Student: The target is a radical SAM protein from the Terrabacteria group, possibly just one domain of it: MSDKGPKELDPRWTSQVTDEMKAEVAAKAVDGKITCPVLRKYAEDKGVAYKVAGAAADMQGIRVHNCDLGCF

The starting binder is an antibody Fv: VH: QVQLVQSGAEVKKPGASVKVSCKASGYTSLIYNMNWMRQAPGQGLEWMGWIALYSGETTYADKFQGRVTFTLDTSISTAYMELSRLRSDDTAVYYCARDELLEPPAATIAIWGQGTLVTVSS VL: DVVMTQSPLSLPVTLGQPASISCRSSQSLVDSDGDTYLHWYLQKPGQSPQLLIYEASNRFSGVPDRFSGSGSGTDFTLKISRVEAEDVGVYYCMQDLQAPYTFGQGTKLEIK

In silico complex, binder last:
Amino acid sequence: MSDKGPKELDPRWTSQVTDEMKAEVAAKAVDGKITCPVLRKYAEDKGVAYKVAGAAADMQGIRVHNCDLGCF
Amino acid sequence: QVQLVQSGAEVKKPGASVKVSCKASGYTSLIYNMNWMRQAPGQGLEWMGWIALYSGETTYADKFQGRVTFTLDTSISTAYMELSRLRSDDTAVYYCARDELLEPPAATIAIWGQGTLVTVSS
Amino acid sequence: DVVMTQSPLSLPVTLGQPASISCRSSQSLVDSDGDTYLHWYLQKPGQSPQLLIYEASNRFSGVPDRFSGSGSGTDFTLKISRVEAEDVGVYYCMQDLQAPYTFGQGTKLEIK
């Protein structure tokens, strides 16, 4: 299944992103990428919705890696 | 525990404006959006828009665009909704309502003010 | 605009009996991540609306387990397994997938 194209930023969530959140998410990125488990843990630790943490990455062009961890 | 306390009931004539306040008390965070809804007597709920508490960015439902303005006074933790050029069919209870963080981490409108009755009559 | 259609609009129920409320949307309420933007509210007489169920099936904190939500896509159901006197009021479904956020017409639940 192919990835969907980049989503437009949704103001509902981007309007909730602070400068602090942008910096914190950027600090967890490696080569402009962050894994889904890392971003979800950030959201849980920060006390913000997953969509807000995702918006913090999206607003900076930080790519979120597929969370799909295929196992047998 | 966040509470939203709204200003008291208002009686207005057609053509006037009304400004309803919504004061947050208890622990509050600026990262959420404040939504405004209204409910005409005996009728359902109607969303009017939101204002972002952090940035002041607004979104208005098309029906109200040009007549409604949302503002903030963060120094007193208060949001405002002003509706202009009032008509009799603007008679309604007006609510402010805010997101709450839910499990698993999601945000949905969960905290509501007590409502403000605005009556528009000649 | 996303149109939300509830049925029935009036629901008289005998105490202790089950109740079921349907909500249908004019388009899918599931986003590209698989998250569902359908929520249920109860407005008791003289009160503000209160959240019951979020994202179709999750019970909000403090909501009794006799309330449950189900459904996906465009067709959603709220169920009350055993109606109590305190359940009287108007039930609304609401979507917040896209602005303008819209509510169903409401279902008035009454004890007969």

Where do they meet?

Tutor: Every structure and binding outcome here is computed rather than measured. Binder residues carry HC or LC for heavy or light chain, numbered sequentially along each, and unprefixed residues are the target's.

HC N33, HC W50 and HC A52 lie against a helical stretch containing P11, R12, S15 and Q16, while LC D96 forms a salt bridge with R12. HC CDR-H3 reaches from there to the segment from G47 to Y50. LC D31, LC D33 and LC D35 all pair with K51.

Student: Is binding worse or better with HC A107Q?

Tutor: Better, by prediction. This CDR-H3 alanine rests against W13 and has a backbone hydrogen bond with R12. Glutamine keeps both contacts, reaches A49 and hydrogen-bonds to Q16. HC D99 loses its own bond to Q16, and HC Y54 lets go of V17 and D19, but the longer polar side chain apparently outweighs that. This becomes the working design.

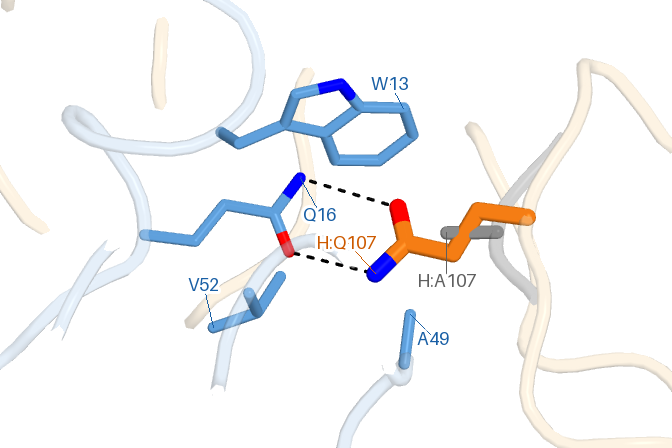
HC A107Q, with the old side chain gray, the new one orange, and target W13, Q16, A49 and V52 blue. Only one of the repeated predictions is pictured each time, with dashes for its possible hydrogen bonds; the description keeps to bonds found in a majority of the models.

Student: Is HC Y54W something I'd regret ordering?

Tutor: Probably; predicted binding gets worse. The CDR-H2 tyrosine lies against T18, and tryptophan does no more. The larger ring may simply fit this loop less well, though the contacts don't show why. Tyrosine stays.

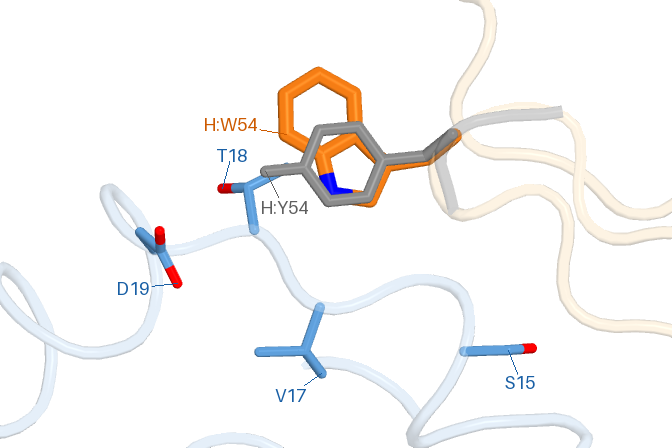
HC Y54W beside target S15, V17, T18 and D19.

Student: Should HC P105S go into the affinity-maturation round?

Tutor: Yes; it is predicted to boost binding, and the working design takes it on. Like proline, serine touches A49 and Y50 and shares a backbone-to-backbone hydrogen bond with Y50. HC Q107 slips off A49, so the contacts don't explain the gain. Perhaps removing proline's ring lets CDR-H3 settle more comfortably.

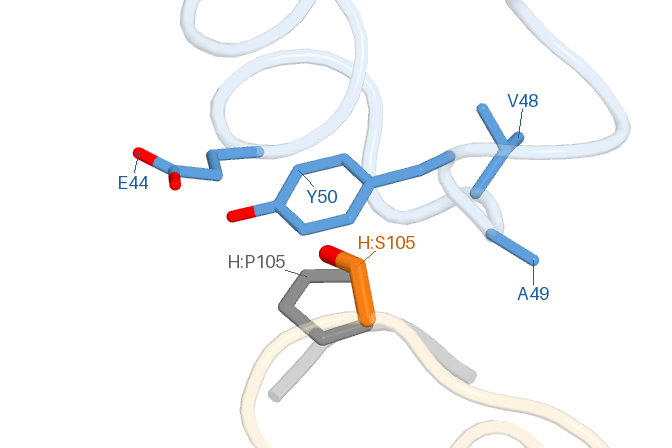
HC P105S with target E44, V48, A49 and Y50.

Student: Is the HC Y54A variant better, worse or the same as the working design?

Tutor: Worse, in the model. Alanine gives up the packing against T18 and only grazes S15. Since tryptophan also falls short, tyrosine's size and shape seem to suit this spot, and it remains.

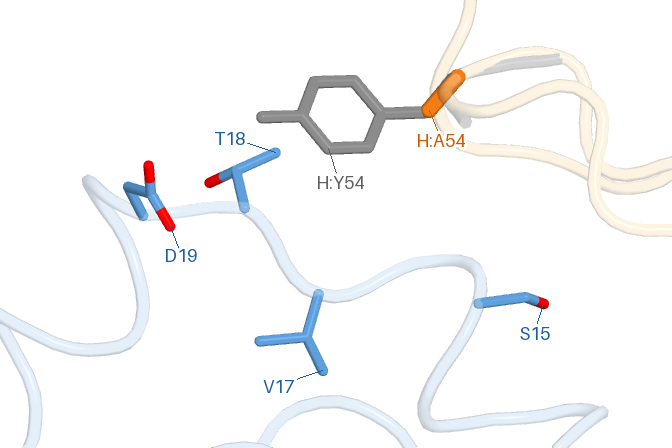
HC Y54A near target S15, V17, T18 and D19.

Student: Does LC Y37D make binding worse or better?

Tutor: Neither; predicted binding is about unchanged. This CDR-L1 tyrosine only brushes R12, W13 and K51, and aspartate brushes R12 without forming a salt bridge. Nearby contacts reshuffle: the backbone bond with Y50 passes from HC S105 to HC P104, HC D99 regains Q16, and HC Q107 loses its bond with R12. These shifts seem to cancel, and the mutation is left out.

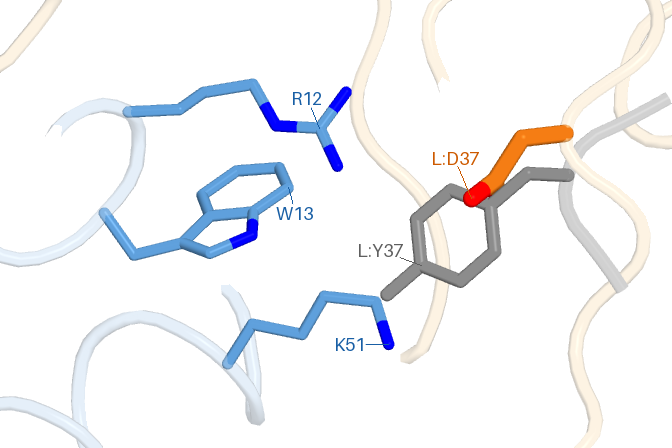
LC Y37D alongside target R12, W13 and K51.

Student: Would I regret ordering HC D99E?

Tutor: No, it improves predicted binding. In the working design, this CDR-H3 aspartate has a salt bridge with R12. Glutamate, one carbon longer, holds that bridge and hydrogen-bonds to Q16 too, so reaching both is the likely benefit. HC Y54 also recovers V17 and D19, and HC P104 meets E44, although HC S105 loses its backbone bond with Y50. The mutation is carried forward.

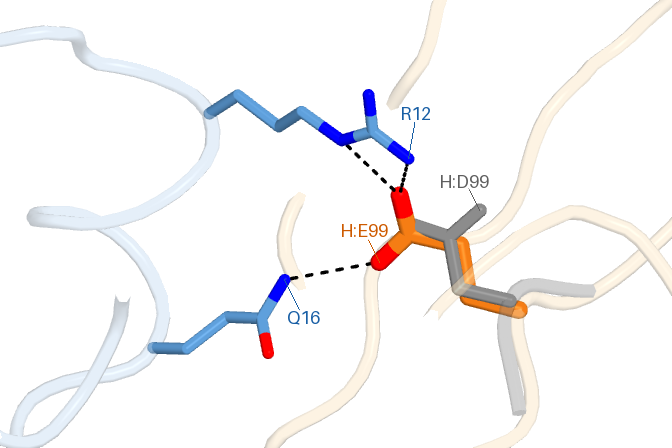
HC D99E with target R12 and Q16.

Student: Does HC Q107W belong in the maturation round?

Tutor: No; it is expected to undermine binding severely. Glutamine at this point contacts R12, W13, Q16 and, once again, A49. With tryptophan, the antibody cannot be placed reliably, so its contacts are unknown. A bulky ring plausibly crowds the site, and glutamine is kept.

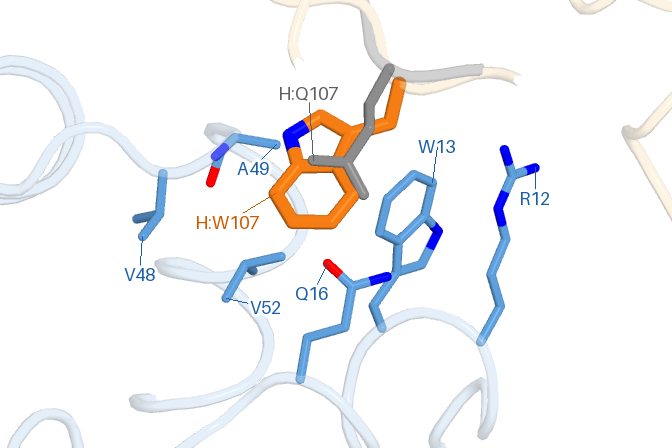
HC Q107W laid onto the earlier design's pose, among target R12, W13, Q16 and A49.

Student: How does the LC D96W variant compare with the working design?

Tutor: It is predicted to bind worse, so it is dropped. In CDR-L3, tryptophan preserves aspartate's packing and backbone hydrogen bond with R12 and adds contact with W13, but the salt bridge goes. HC N33 also loses its bond to R12, and HC W50 and HC A52 leave S15. Extra surface seems a poor trade for the charge.

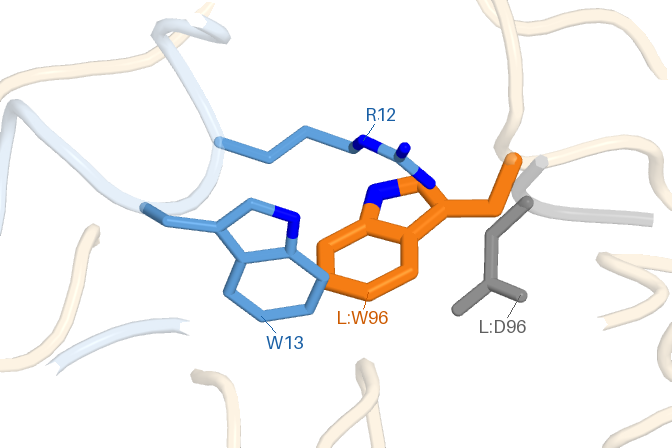
LC D96W next to target R12 and W13.

Student: Is binding better or worse with HC Q107Y?

Tutor: Far worse, as modelled. Tyrosine retains glutamine's contacts with R12 and W13 and even hydrogen-bonds to Q16. However, it loses A49, and HC E99 loses its bond to Q16. Those changes look small for such a drop, but together with tryptophan they suggest too little room for an aromatic ring. Glutamine stays.

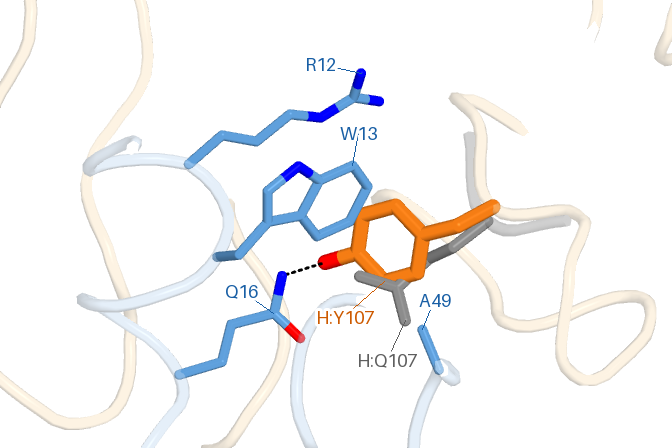
HC Q107Y among target R12, W13, Q16 and A49.

Student: Binding-wise, would HC Y32S be an order to regret?

Tutor: Not really; computed binding is about the same. Either residue at this CDR-H1 position merely skims Q16. HC S55 and HC E57 pick up contacts with S15, while HC Y54 loses its bond to D19. The side chain appears to matter little, and the working design keeps tyrosine.

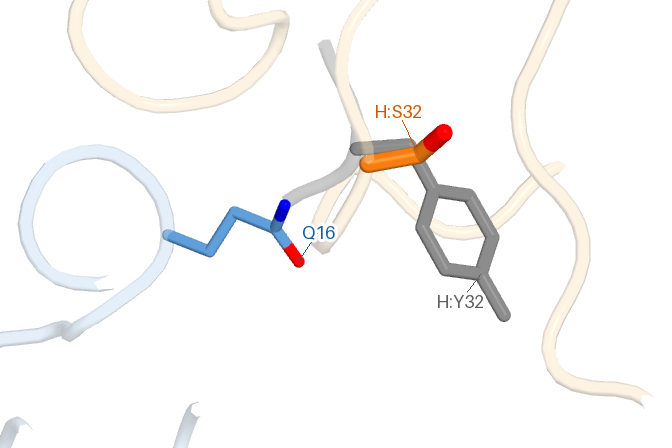
HC Y32S beside target Q16.

Student: Should HC N33R go forward for maturation?

Tutor: No; predicted binding falls sharply. This CDR-H1 asparagine hydrogen-bonds to S15 and the backbone of R12 while leaning on Q16. The arginine variant has no dependable bound structure to inspect. Its length may be too much for such close quarters, and its positive charge would sit near R12.

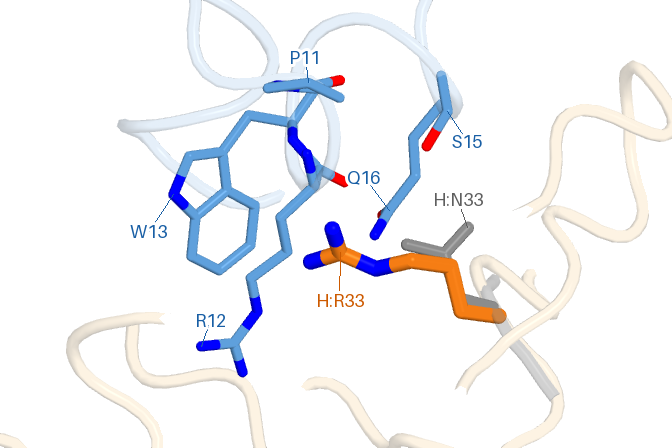
HC N33R laid onto the earlier design's pose, with target P11, R12, W13, S15 and Q16.

Student: Is HC L101W better, worse or the same for binding?

Tutor: Far worse, by prediction. The CDR-H3 leucine nestles against V48 and A49. Tryptophan touches G47 and V48 and hydrogen-bonds to the V48 backbone, but leaves A49. HC P104 also loses its packing and backbone bond with Y50, the bond passing to HC S105. The ring probably displaces the loop at a cost the new bond cannot repay, so leucine remains.

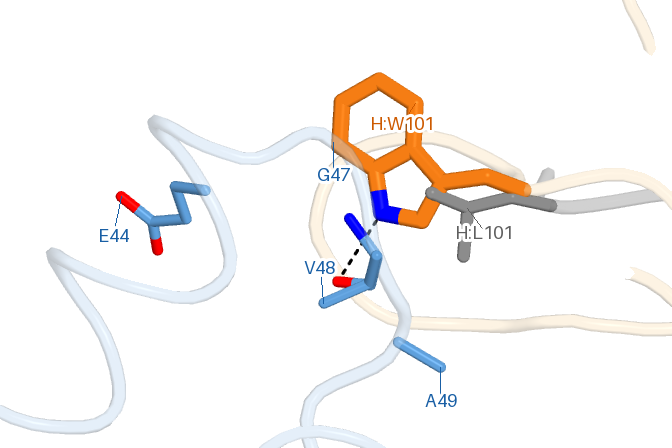
HC L101W near target E44, G47, V48 and A49.

Student: Does LC D96G help or hurt binding?

Tutor: It hurts predicted binding and is not kept. Glycine maintains the backbone hydrogen bond with R12 but has no side chain for packing or a salt bridge. As nothing bulky is added, this suggests that the aspartate side chain itself contributes.

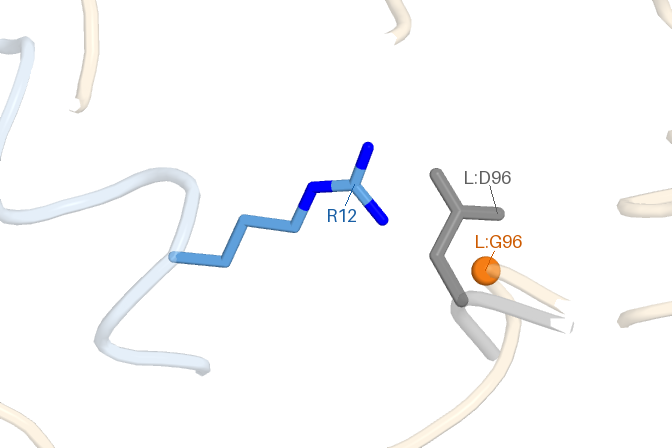
LC D96G with target R12.

Student: Is LC D96Y an order I'd regret?

Tutor: Probably; modelled binding gets worse. Tyrosine keeps the packing and backbone bond with R12 but cannot replace the salt bridge. HC E99 loses its bridge to R12 too, and HC Q107 its backbone bond. Tryptophan, glycine and tyrosine all remove the negative charge, the likeliest common cause. Aspartate stays.

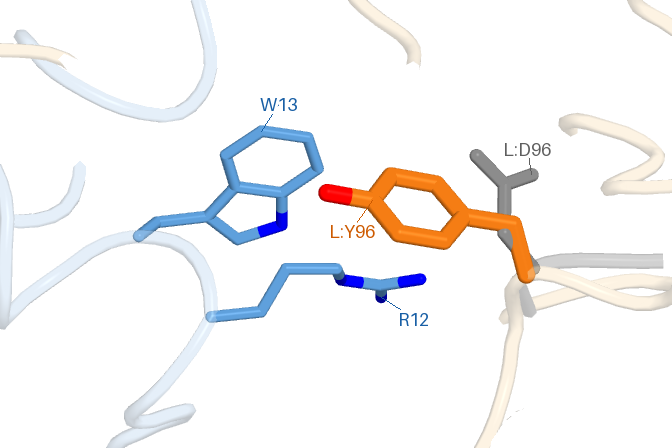
LC D96Y beside target R12 and W13.

Student: Should the maturation round include LC D33L?

Tutor: No; it is predicted to weaken binding. In the working design, this CDR-L1 aspartate pairs with K51 and lies against G70 and F72. Leucine keeps only the packing. The salt bridge seems to count even with other aspartates around K51.

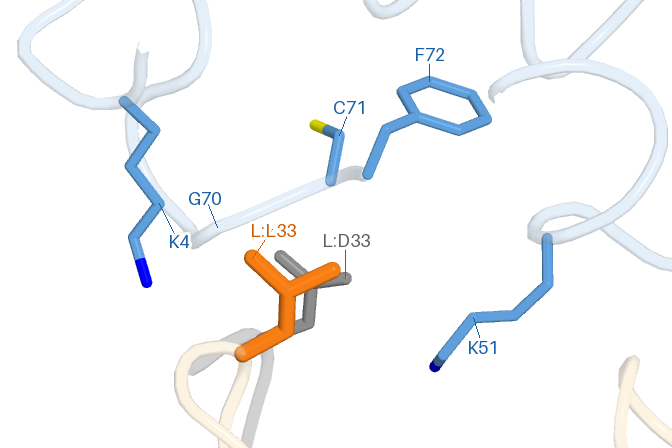
LC D33L with target K4, K51, G70, C71 and F72.

Student: Is binding worse or better with HC N33W?

Tutor: Far worse in the prediction, so asparagine remains. Tryptophan presses against R12 but forfeits the hydrogen bonds to R12 and S15 and the contact with Q16. HC E99 also loses Q16, HC S105 leaves Y50, and LC Y101 stops packing against R12. Taken with arginine, this points to a need for a compact polar side chain.

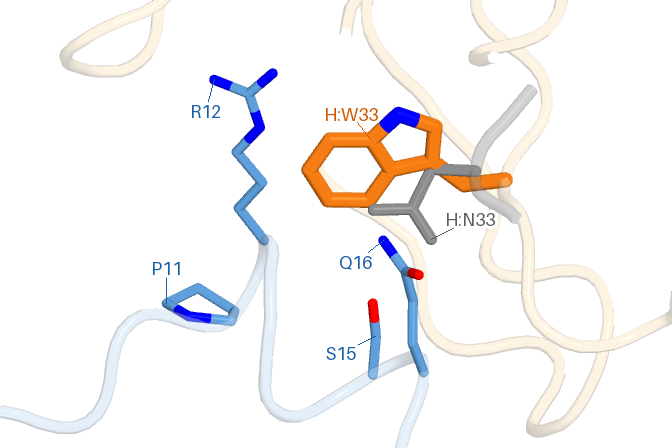
HC N33W alongside target P11, R12, S15 and Q16.

Student: Which design comes out best overall?

Tutor: The one combining HC A107Q, HC P105S and HC D99E. It is predicted to bind far better than the start, with a confidently modelled interface.

Its sequence is: VH: QVQLVQSGAEVKKPGASVKVSCKASGYTSLIYNMNWMRQAPGQGLEWMGWIALYSGETTYADKFQGRVTFTLDTSISTAYMELSRLRSDDTAVYYCAREELLEPSAQTIAIWGQGTLVTVSS VL: DVVMTQSPLSLPVTLGQPASISCRSSQSLVDSDGDTYLHWYLQKPGQSPQLLIYEASNRFSGVPDRFSGSGSGTDFTLKISRVEAEDVGVYYCMQDLQAPYTFGQGTKLEIK

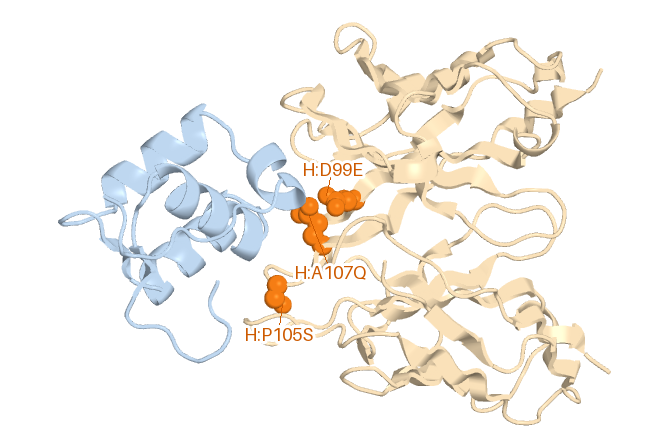
The whole final complex, with the target pale blue, the binder pale orange, and side chains that differ from the start as orange spheres.

Student: What does this target want from a binder?

Tutor: The predictions favor polar side chains of suitable length around R12, S15 and Q16: compact asparagine at HC 33, glutamine at HC 107, and glutamate at HC 99 to reach both R12 and Q16. They also favor acids facing the target's positive charges, with LC D96 at R12 and LC D33 at K51. For packing, they prefer tyrosine at HC 54 against T18, leucine at HC 101 against V48 and A49, and serine over proline at HC 105 beside Y50. The lightly engaged HC 32 and LC 37 tolerate the mutations tried.

They argue against removing salt bridges and, most strongly, against adding bulk at HC 33, HC 101 or HC 107 beyond those preferred residues, even when the larger side chain offers a hydrogen bond.